Designing a nanobody against a Rhodobacterales antibiotic biosynthesis monooxygenase

How do you cover a surface where greasy side chains sit among charges of both signs? That is the problem at this site on the antibiotic biosynthesis monooxygenase from Rhodobacterales, formed mostly by helices and a neighbouring strand. Burying nonpolar surface is generally favorable, but polar groups that lose their water need new partners.

Target sequence: MYVVTVSLTAVAGRAAELRAVLAENAARSVADEPGCRRFDVCETEGAPGRFFLYELYDDRAAFDSHLATPHYAVFRDRSAALVQDKEVQTHVLDPR

Starting nanobody: QVKLEESGGGLVQAGGSLRLSCAASGRTDSLIWMGWFRQTPGKERELVAAIVMSNGATHYADSVKGRFTISRDNAKSTVYLQMNSLKPEDTAVYYCAADAYGSRREYWGPGTQVTVSS

Co-folded model of the target and the binder:
């Protein structure tokens, strides 16, 4: 399985908007993408406006398909003004 | 690190065409997607078009579908925006943007002005 982790920091005063945009993308990803097994949105304890995403896909091709979805396109558009910092990393899940 | 530089902006008559280029340099093998946003004064940037680097999938804003085409040159890590049938409403600063694995931020170019006169 293929794991994507994302750390995001919202622009000051825009955290609630970013939360809403992240929640919608997460819900649509799980509902509409057969290859998306899990999409967690976490708010970092003690750090308002900091988010961590854990995304689980069948494989790399499933993640590539996620990037081509209409709901990801909406997320890309709406998040552009809301995100101060963003780091995307990828991992191969240990099958054990 | 990735650095983005736009070119090809300028003044054009309504109904005309313009081609924007965005050259990426640095760790370009880590690019997830590249795309174009545009901004008019007093408004937030809006997505115009994007291309997924791994599979070439494209997305367009409804306002530009059928008129604009995003493409890429795989050999050069360069993305193009062909803008046809330009309207005064397309007047904006156009920014190249990219996301990359392992980076701490989305990357943005300095922007290029496109002005469509009637």
């Amino acid at each position: 399985m293929y794991v994507v982790t994302v750390s995001l920091t919202a622009v000051a005063g825009r955290a609630a908007e970013l939360r809403a945009v992240l929640a919608e993308n997460a819900a649509r990803s799980v509902a509409d993408e057969p290859g998306c097994r899990r999409f967690d949105v976490c708010e970092t304890e003690g750090a308002p406006g900091r988010f961590f995403l854990y995304e689980l896909y069948d494989d790399r091709a499933a993640f590539d398909s996620h990037l081509a979805t209409p709901h990801y396109a909406v997320f890309r558009d709406r998040s552009a003004a809301l995100v101060q910092d963003k780091e995307v990393q990828t991992h191969v899940l240990d099958p054990r | 690190q990735v650095k983005l530089e736009e070119s090809g902006g300028g003044l054009v008559q309504a109904g005309g065409s313009l081609r924007l280029s965005c050259a990426a340099s640095g760790r370009t093998d880590s690019l997830i997607w590249m795309g174009w946003f545009r901004q008019t004064p007093g408004k937030e940037r809006e997505l115009v078009a994007a291309i997924v680097m791994s599979n070439g999938a494209t997305h367009y804003a409804d306002s530009v579908k059928g008129r604009f085409t995003i493409s890429r040159d795989n050999a050069k890590s360069t993305v193009y925006l062909q803008m046809n049938s330009l309207k005064p409403e397309d007047t904006a600063v156009y920014y190249c943007a990219a996301d990359a694995y392992g980076s701490r931020r989305e990357y943005w170019g300095p922007g290029t002005q496109v002005t469509v006169s009637s």

Numbering is sequential along each chain, with no antibody scheme applied. Structures and outcomes alike are computed: a structure prediction model judges each interface, and nothing is measured in an assay. Each candidate is made from the best design so far and compared with it.

The first candidate is D99Q, in CDR3, where the binder's Asp99 forms a salt bridge with target Lys86. It ranks far worse, and the model cannot place the nanobody with confidence. Glutamine is longer and neutral, so the lost charge pairing is a likely cause.

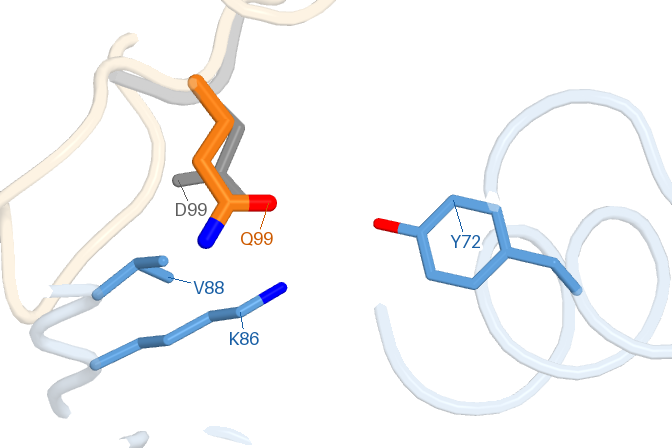
D99Q laid onto the earlier pose near Tyr72, Lys86 and Val88, with the old side chain gray, the new one orange and target residues blue. Each close-up shows one of several predicted models, with close polar atoms joined by dashes; a bond that most other predictions lack is treated as absent in the text.

S54R/R104K changes CDR2's Ser54, which hydrogen bonds to target Asp64, and CDR3's Arg104, whose backbone pairs with that of target Lys86. Predicted binding is weaker. Arg54 and Lys104 form salt bridges with target Asp64 and Glu87 respectively, but Arg54 also lies against target Arg60. Repulsion there may outweigh the gains, though this candidate cannot separate the edits.

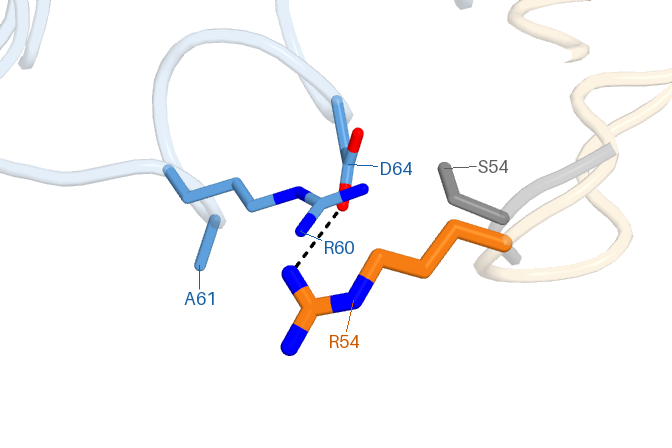
S54R beside target Arg60, Ala61 and Asp64.

Arg105 in CDR3 also hydrogen bonds to target Lys86, backbone to backbone. With R105K, the design ranks worse. Lysine keeps both that bond and the positive charge, so the contacts do not explain the loss.

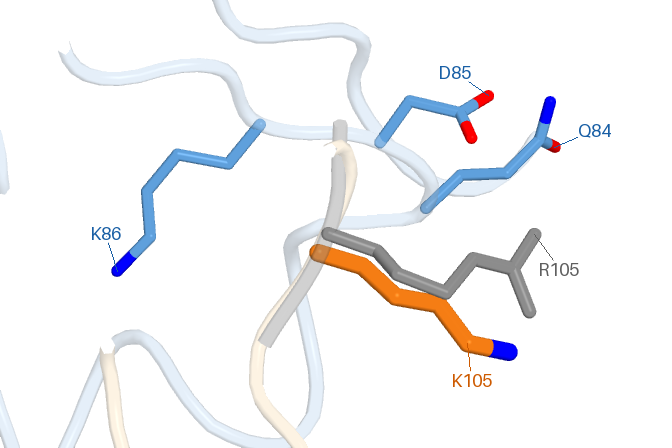
R105K with target Gln84, Asp85 and Lys86.

V52R replaces a CDR2 valine that rests against target Leu67. By the model, this candidate is far less likely to bind. No reliable arrangement emerges, perhaps because a long, charged side chain does not fit a compact nonpolar contact.

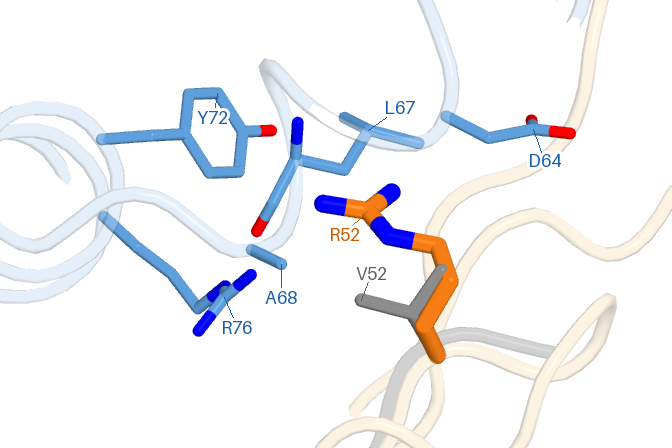
V52R laid onto the earlier pose, near target Asp64, Leu67 and Ala68.

E106D shortens a CDR3 acid that forms a salt bridge with target Lys86. Predicted binding is far stronger, and the edit is carried forward. Asp106 keeps Lys86 and adds a salt bridge to target Arg76, so the shorter chain probably holds its carboxylate where both bases can share it.

Other contacts shift too. The binder's Ile32 trades target Val88 for Phe63, its Leu47 reaches target Ala73, and its Val52 reaches target Ala68. Hydrogen bonds from binder Trp33 to target Tyr72 and from binder Asn55 to the target's Asp64 backbone disappear.

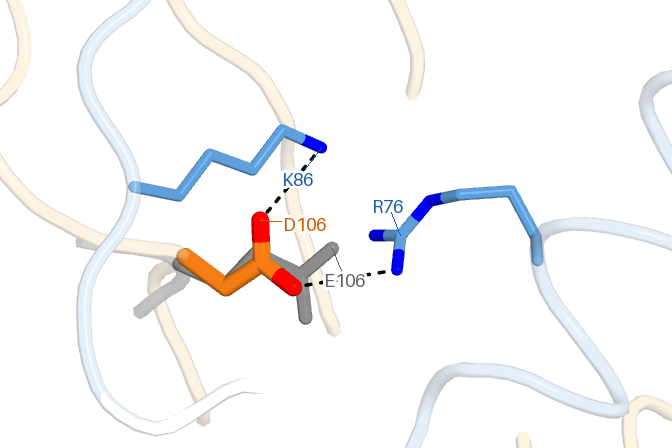
E106D with target Arg76 and Lys86.

D106L puts leucine in place of that aspartate, the partner of target Arg76 and Lys86. The result ranks far worse. The nanobody sits differently, with Leu106 against target Ala73 and Asp77 and a backbone hydrogen bond to the latter. Leucine is branched much like aspartate but uncharged, which suggests that the charge helps set the orientation.

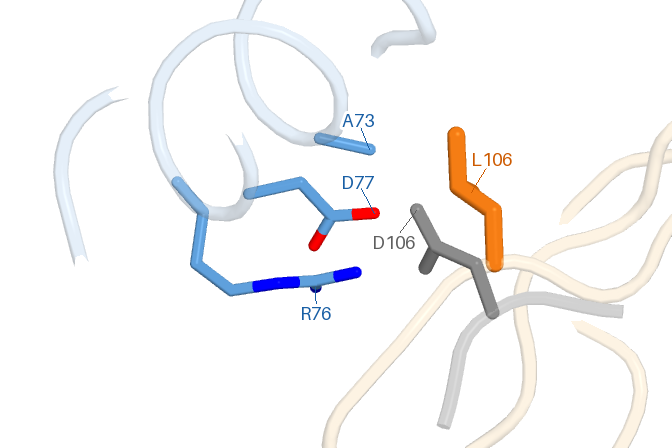
D106L with the old binder laid onto the new pose, near target Ala73, Arg76 and Asp77.

G102I adds a side chain to a CDR3 glycine whose backbone hydrogen bonds with that of target Val88. Predicted binding becomes much weaker. Ile102 only grazes Val88, and the bond is gone. A bulky, beta-branched residue probably keeps the loop from lying close along the target strand.

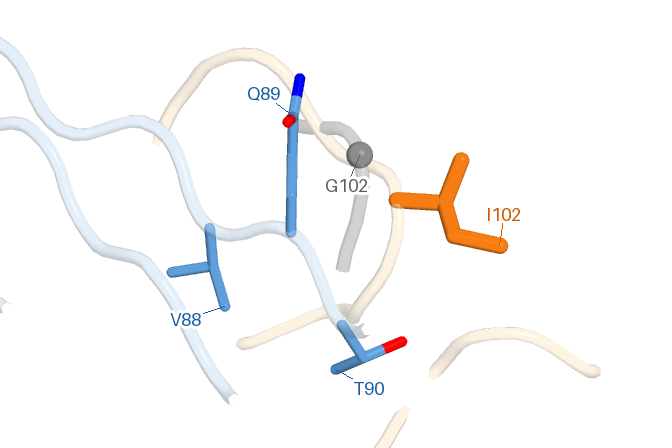
G102I alongside target Val88, Gln89 and Thr90.

In CDR2, H59I replaces a histidine lying against target Ala73. The model finds this design far less likely to bind. Ile59 touches target Ala68 instead, binder Ile32 loses target Leu67, and binder Tyr101 gains a hydrogen bond to target Arg60. The fit over the helices may be disturbed, though these shifts do not clearly explain so large a drop.

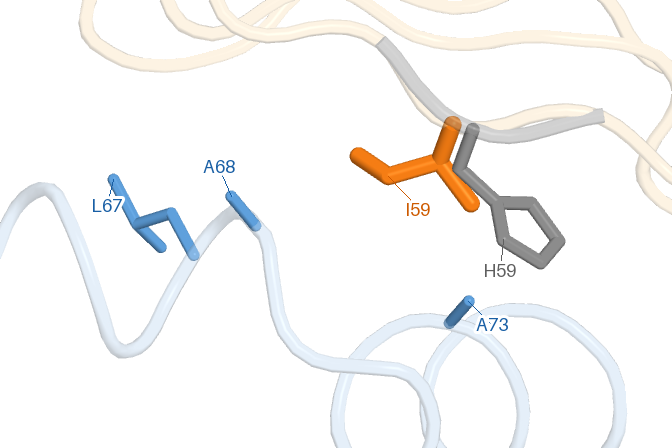
H59I near target Leu67, Ala68 and Ala73.

I32M/D99N combines edits in CDR1 and CDR3. In the best design so far, Ile32 contacts target Phe63 and Leu67, while Asp99 hydrogen bonds to target Tyr72 and forms salt bridges with Arg76 and Lys86. The pair ranks far worse and yields no trustworthy placement. Losing the acid is a plausible cause, given D99Q, but the methionine could contribute.

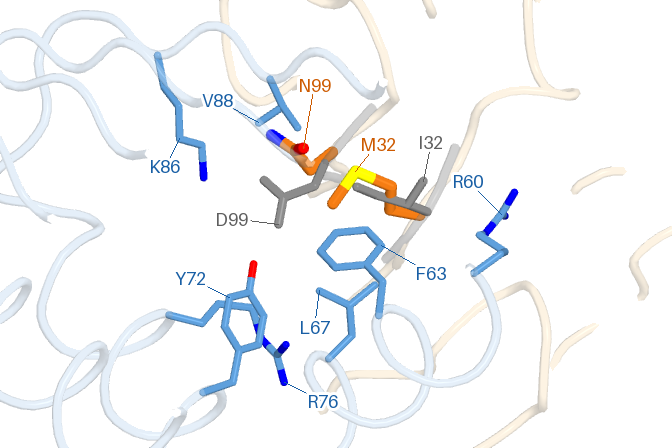
I32M/D99N among target residues including Phe63, Leu67, Tyr72, Arg76 and Lys86.

V52L adds one carbon to the binder valine that now touches target Leu67 and Ala68. Predicted binding is far weaker, and the model again fails to settle on a complex. Since leucine and arginine both fare badly here, the position probably depends on valine's size and shape as well as its nonpolar character.

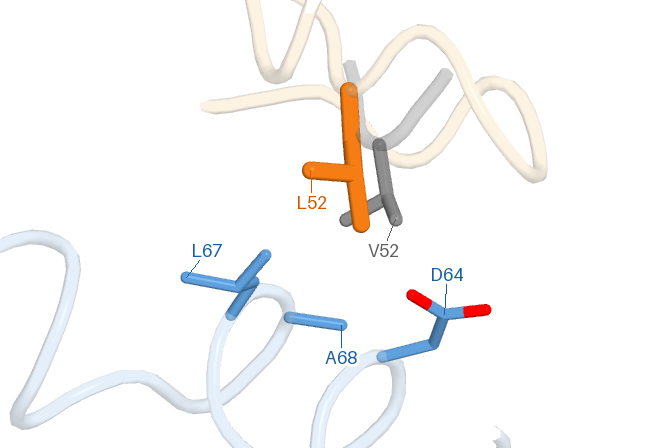
V52L laid onto the earlier pose, beside target Asp64, Leu67 and Ala68.

S103E introduces an acid in CDR3, where Ser103 makes a backbone hydrogen bond with the backbone of target Val88. The ranking is about the same, so serine stays. Glu103 merely brushes target Glu87. Its side chain may be mostly in solvent, though the contacts leave unclear why losing the bond costs nothing apparent.

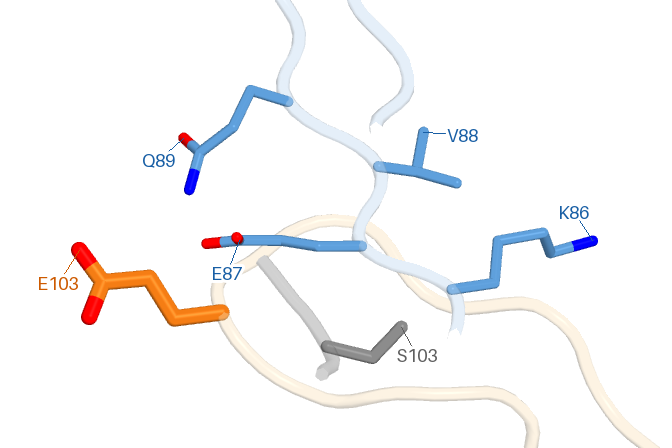
S103E next to target Lys86, Glu87, Val88 and Gln89.

D106Y swaps the binder acid shared by target Arg76 and Lys86 for an aromatic ring. This candidate is much less likely to bind, by the model. Tyr106 hydrogen bonds to target Ser79 and leans on Val83 and Lys86, while several of the shifts that came with E106D reverse. As with leucine, new contacts apparently cannot replace the salt bridges.

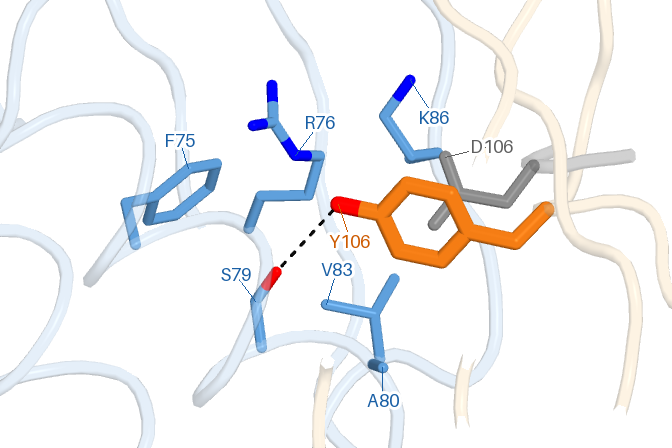
D106Y among target residues including Arg76, Ser79, Val83 and Lys86.

I32Y/S54A changes the CDR1 isoleucine touching target Phe63 and Leu67, together with the CDR2 serine hydrogen bonded to target Asp64. It ranks better, and both edits are kept. Tyr32 holds on to Phe63 and Leu67 and also reaches target Val88, while Ala54 rests against Asp64 without the hydrogen bond. The ring may span a nonpolar patch that isoleucine only partly covers, but neither edit is tested alone, so neither can take the credit.

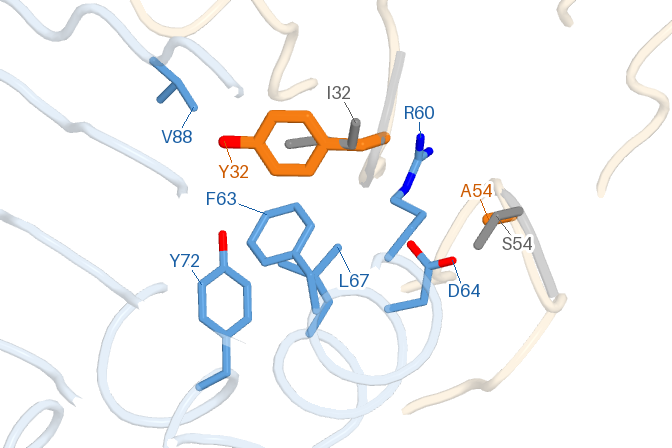
I32Y/S54A with target residues including Phe63, Asp64, Leu67 and Val88.

Y101F removes the hydroxyl from a CDR3 tyrosine that hydrogen bonds to target Arg60 and lies against Arg60, Phe63 and Thr90. Predicted binding is stronger, and the edit joins the best design so far. Phe101 gives up the hydrogen bond, keeps those neighbours and adds target Val88. With no hydroxyl to accommodate, the ring may settle more snugly on the nonpolar patch.

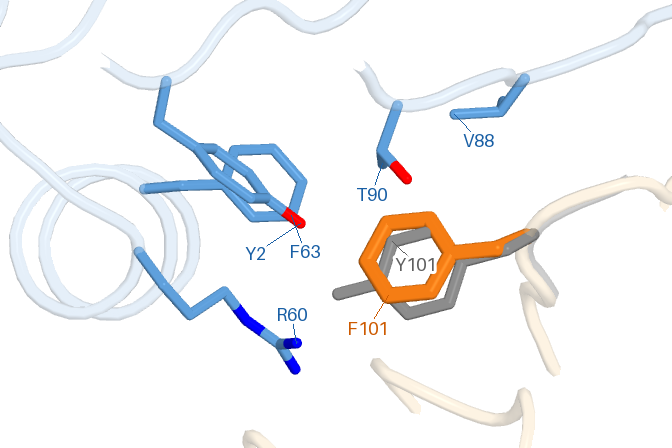
Y101F with target Tyr2, Arg60, Phe63, Val88 and Thr90.

R104K now comes alone, at the CDR3 position whose backbone pairs with target Lys86. Predicted binding is essentially unchanged, and arginine stays. Lys104 preserves the backbone bond and adds contact with target Glu87. This points to S54R as the likelier problem in the earlier pair, although the surrounding design has since changed.

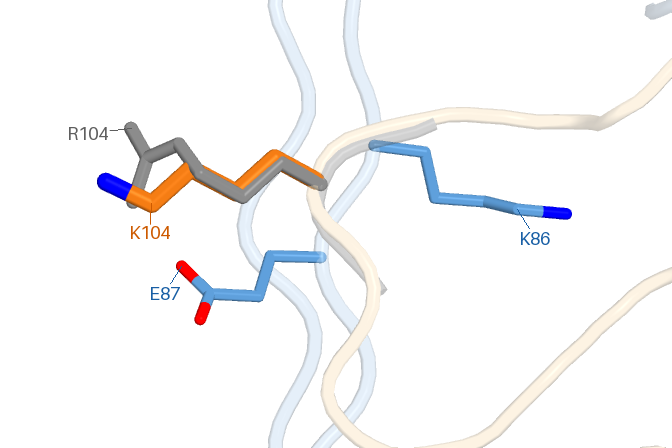
R104K beside target Lys86 and Glu87.

D99Y replaces the CDR3 aspartate that hydrogen bonds to target Tyr72 and pairs with Arg76 and Lys86. It ranks far worse. Tyr99 lies against Arg76 and hydrogen bonds to it, but the salt bridges are gone, and binder Phe37 loses its own contact with Arg76. Every candidate lacking this acid fares badly, which suggests that its charge matters.

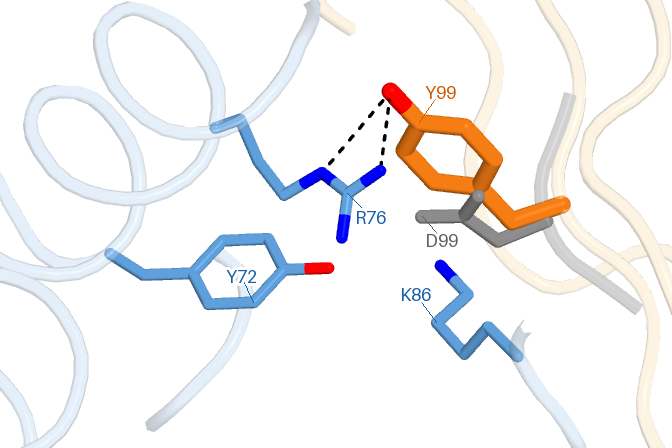
D99Y with target Tyr72, Arg76 and Lys86.

The best design overall carries I32Y/S54A/Y101F/E106D. It ranks far better than the starting nanobody, and the model is confident in its interface.

Final sequence: QVKLEESGGGLVQAGGSLRLSCAASGRTDSLYWMGWFRQTPGKERELVAAIVMANGATHYADSVKGRFTISRDNAKSTVYLQMNSLKPEDTAVYYCAADAFGSRRDYWGPGTQVTVSS

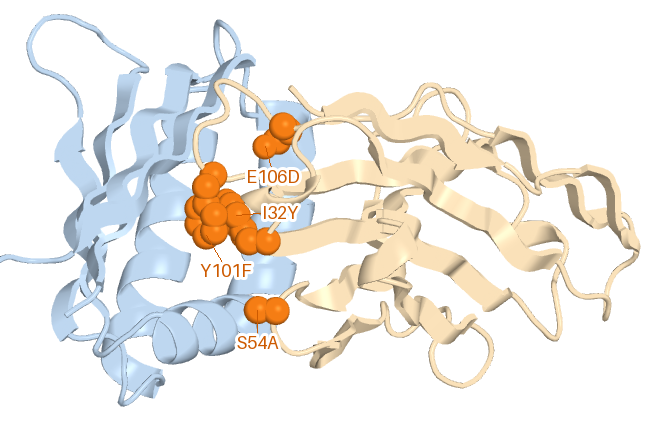
The whole final complex, with the target pale blue, the binder pale orange and the side chains that differ from the start as orange spheres.

So what does this target want? The predictions most clearly favor aspartates at binder positions 99 and 106, facing target Arg76 and Lys86. Every candidate with a neutral residue at either position ranks far worse, and at 106 even glutamate falls well short. Over target Phe63 and Val88 they favor aromatic rings: phenylalanine at binder position 101, and tyrosine at 32 when accompanied by alanine at 54.

They also favor keeping the binder's Val52 and His59 against the helices, and its Gly102 where CDR3 pairs with the target strand. In that loop, position 103 tolerates glutamate and 104 tolerates lysine, while 105 does better with arginine. Binder Trp33 and the framework residues Phe37, Glu44, Leu47 and Trp108 complete the modelled interface, though no candidate tests them. For stronger predicted binding, avoid removing either aspartate's charge, adding bulk at 52 or 102 and, more tentatively, placing a positive charge at 54 beside target Arg60.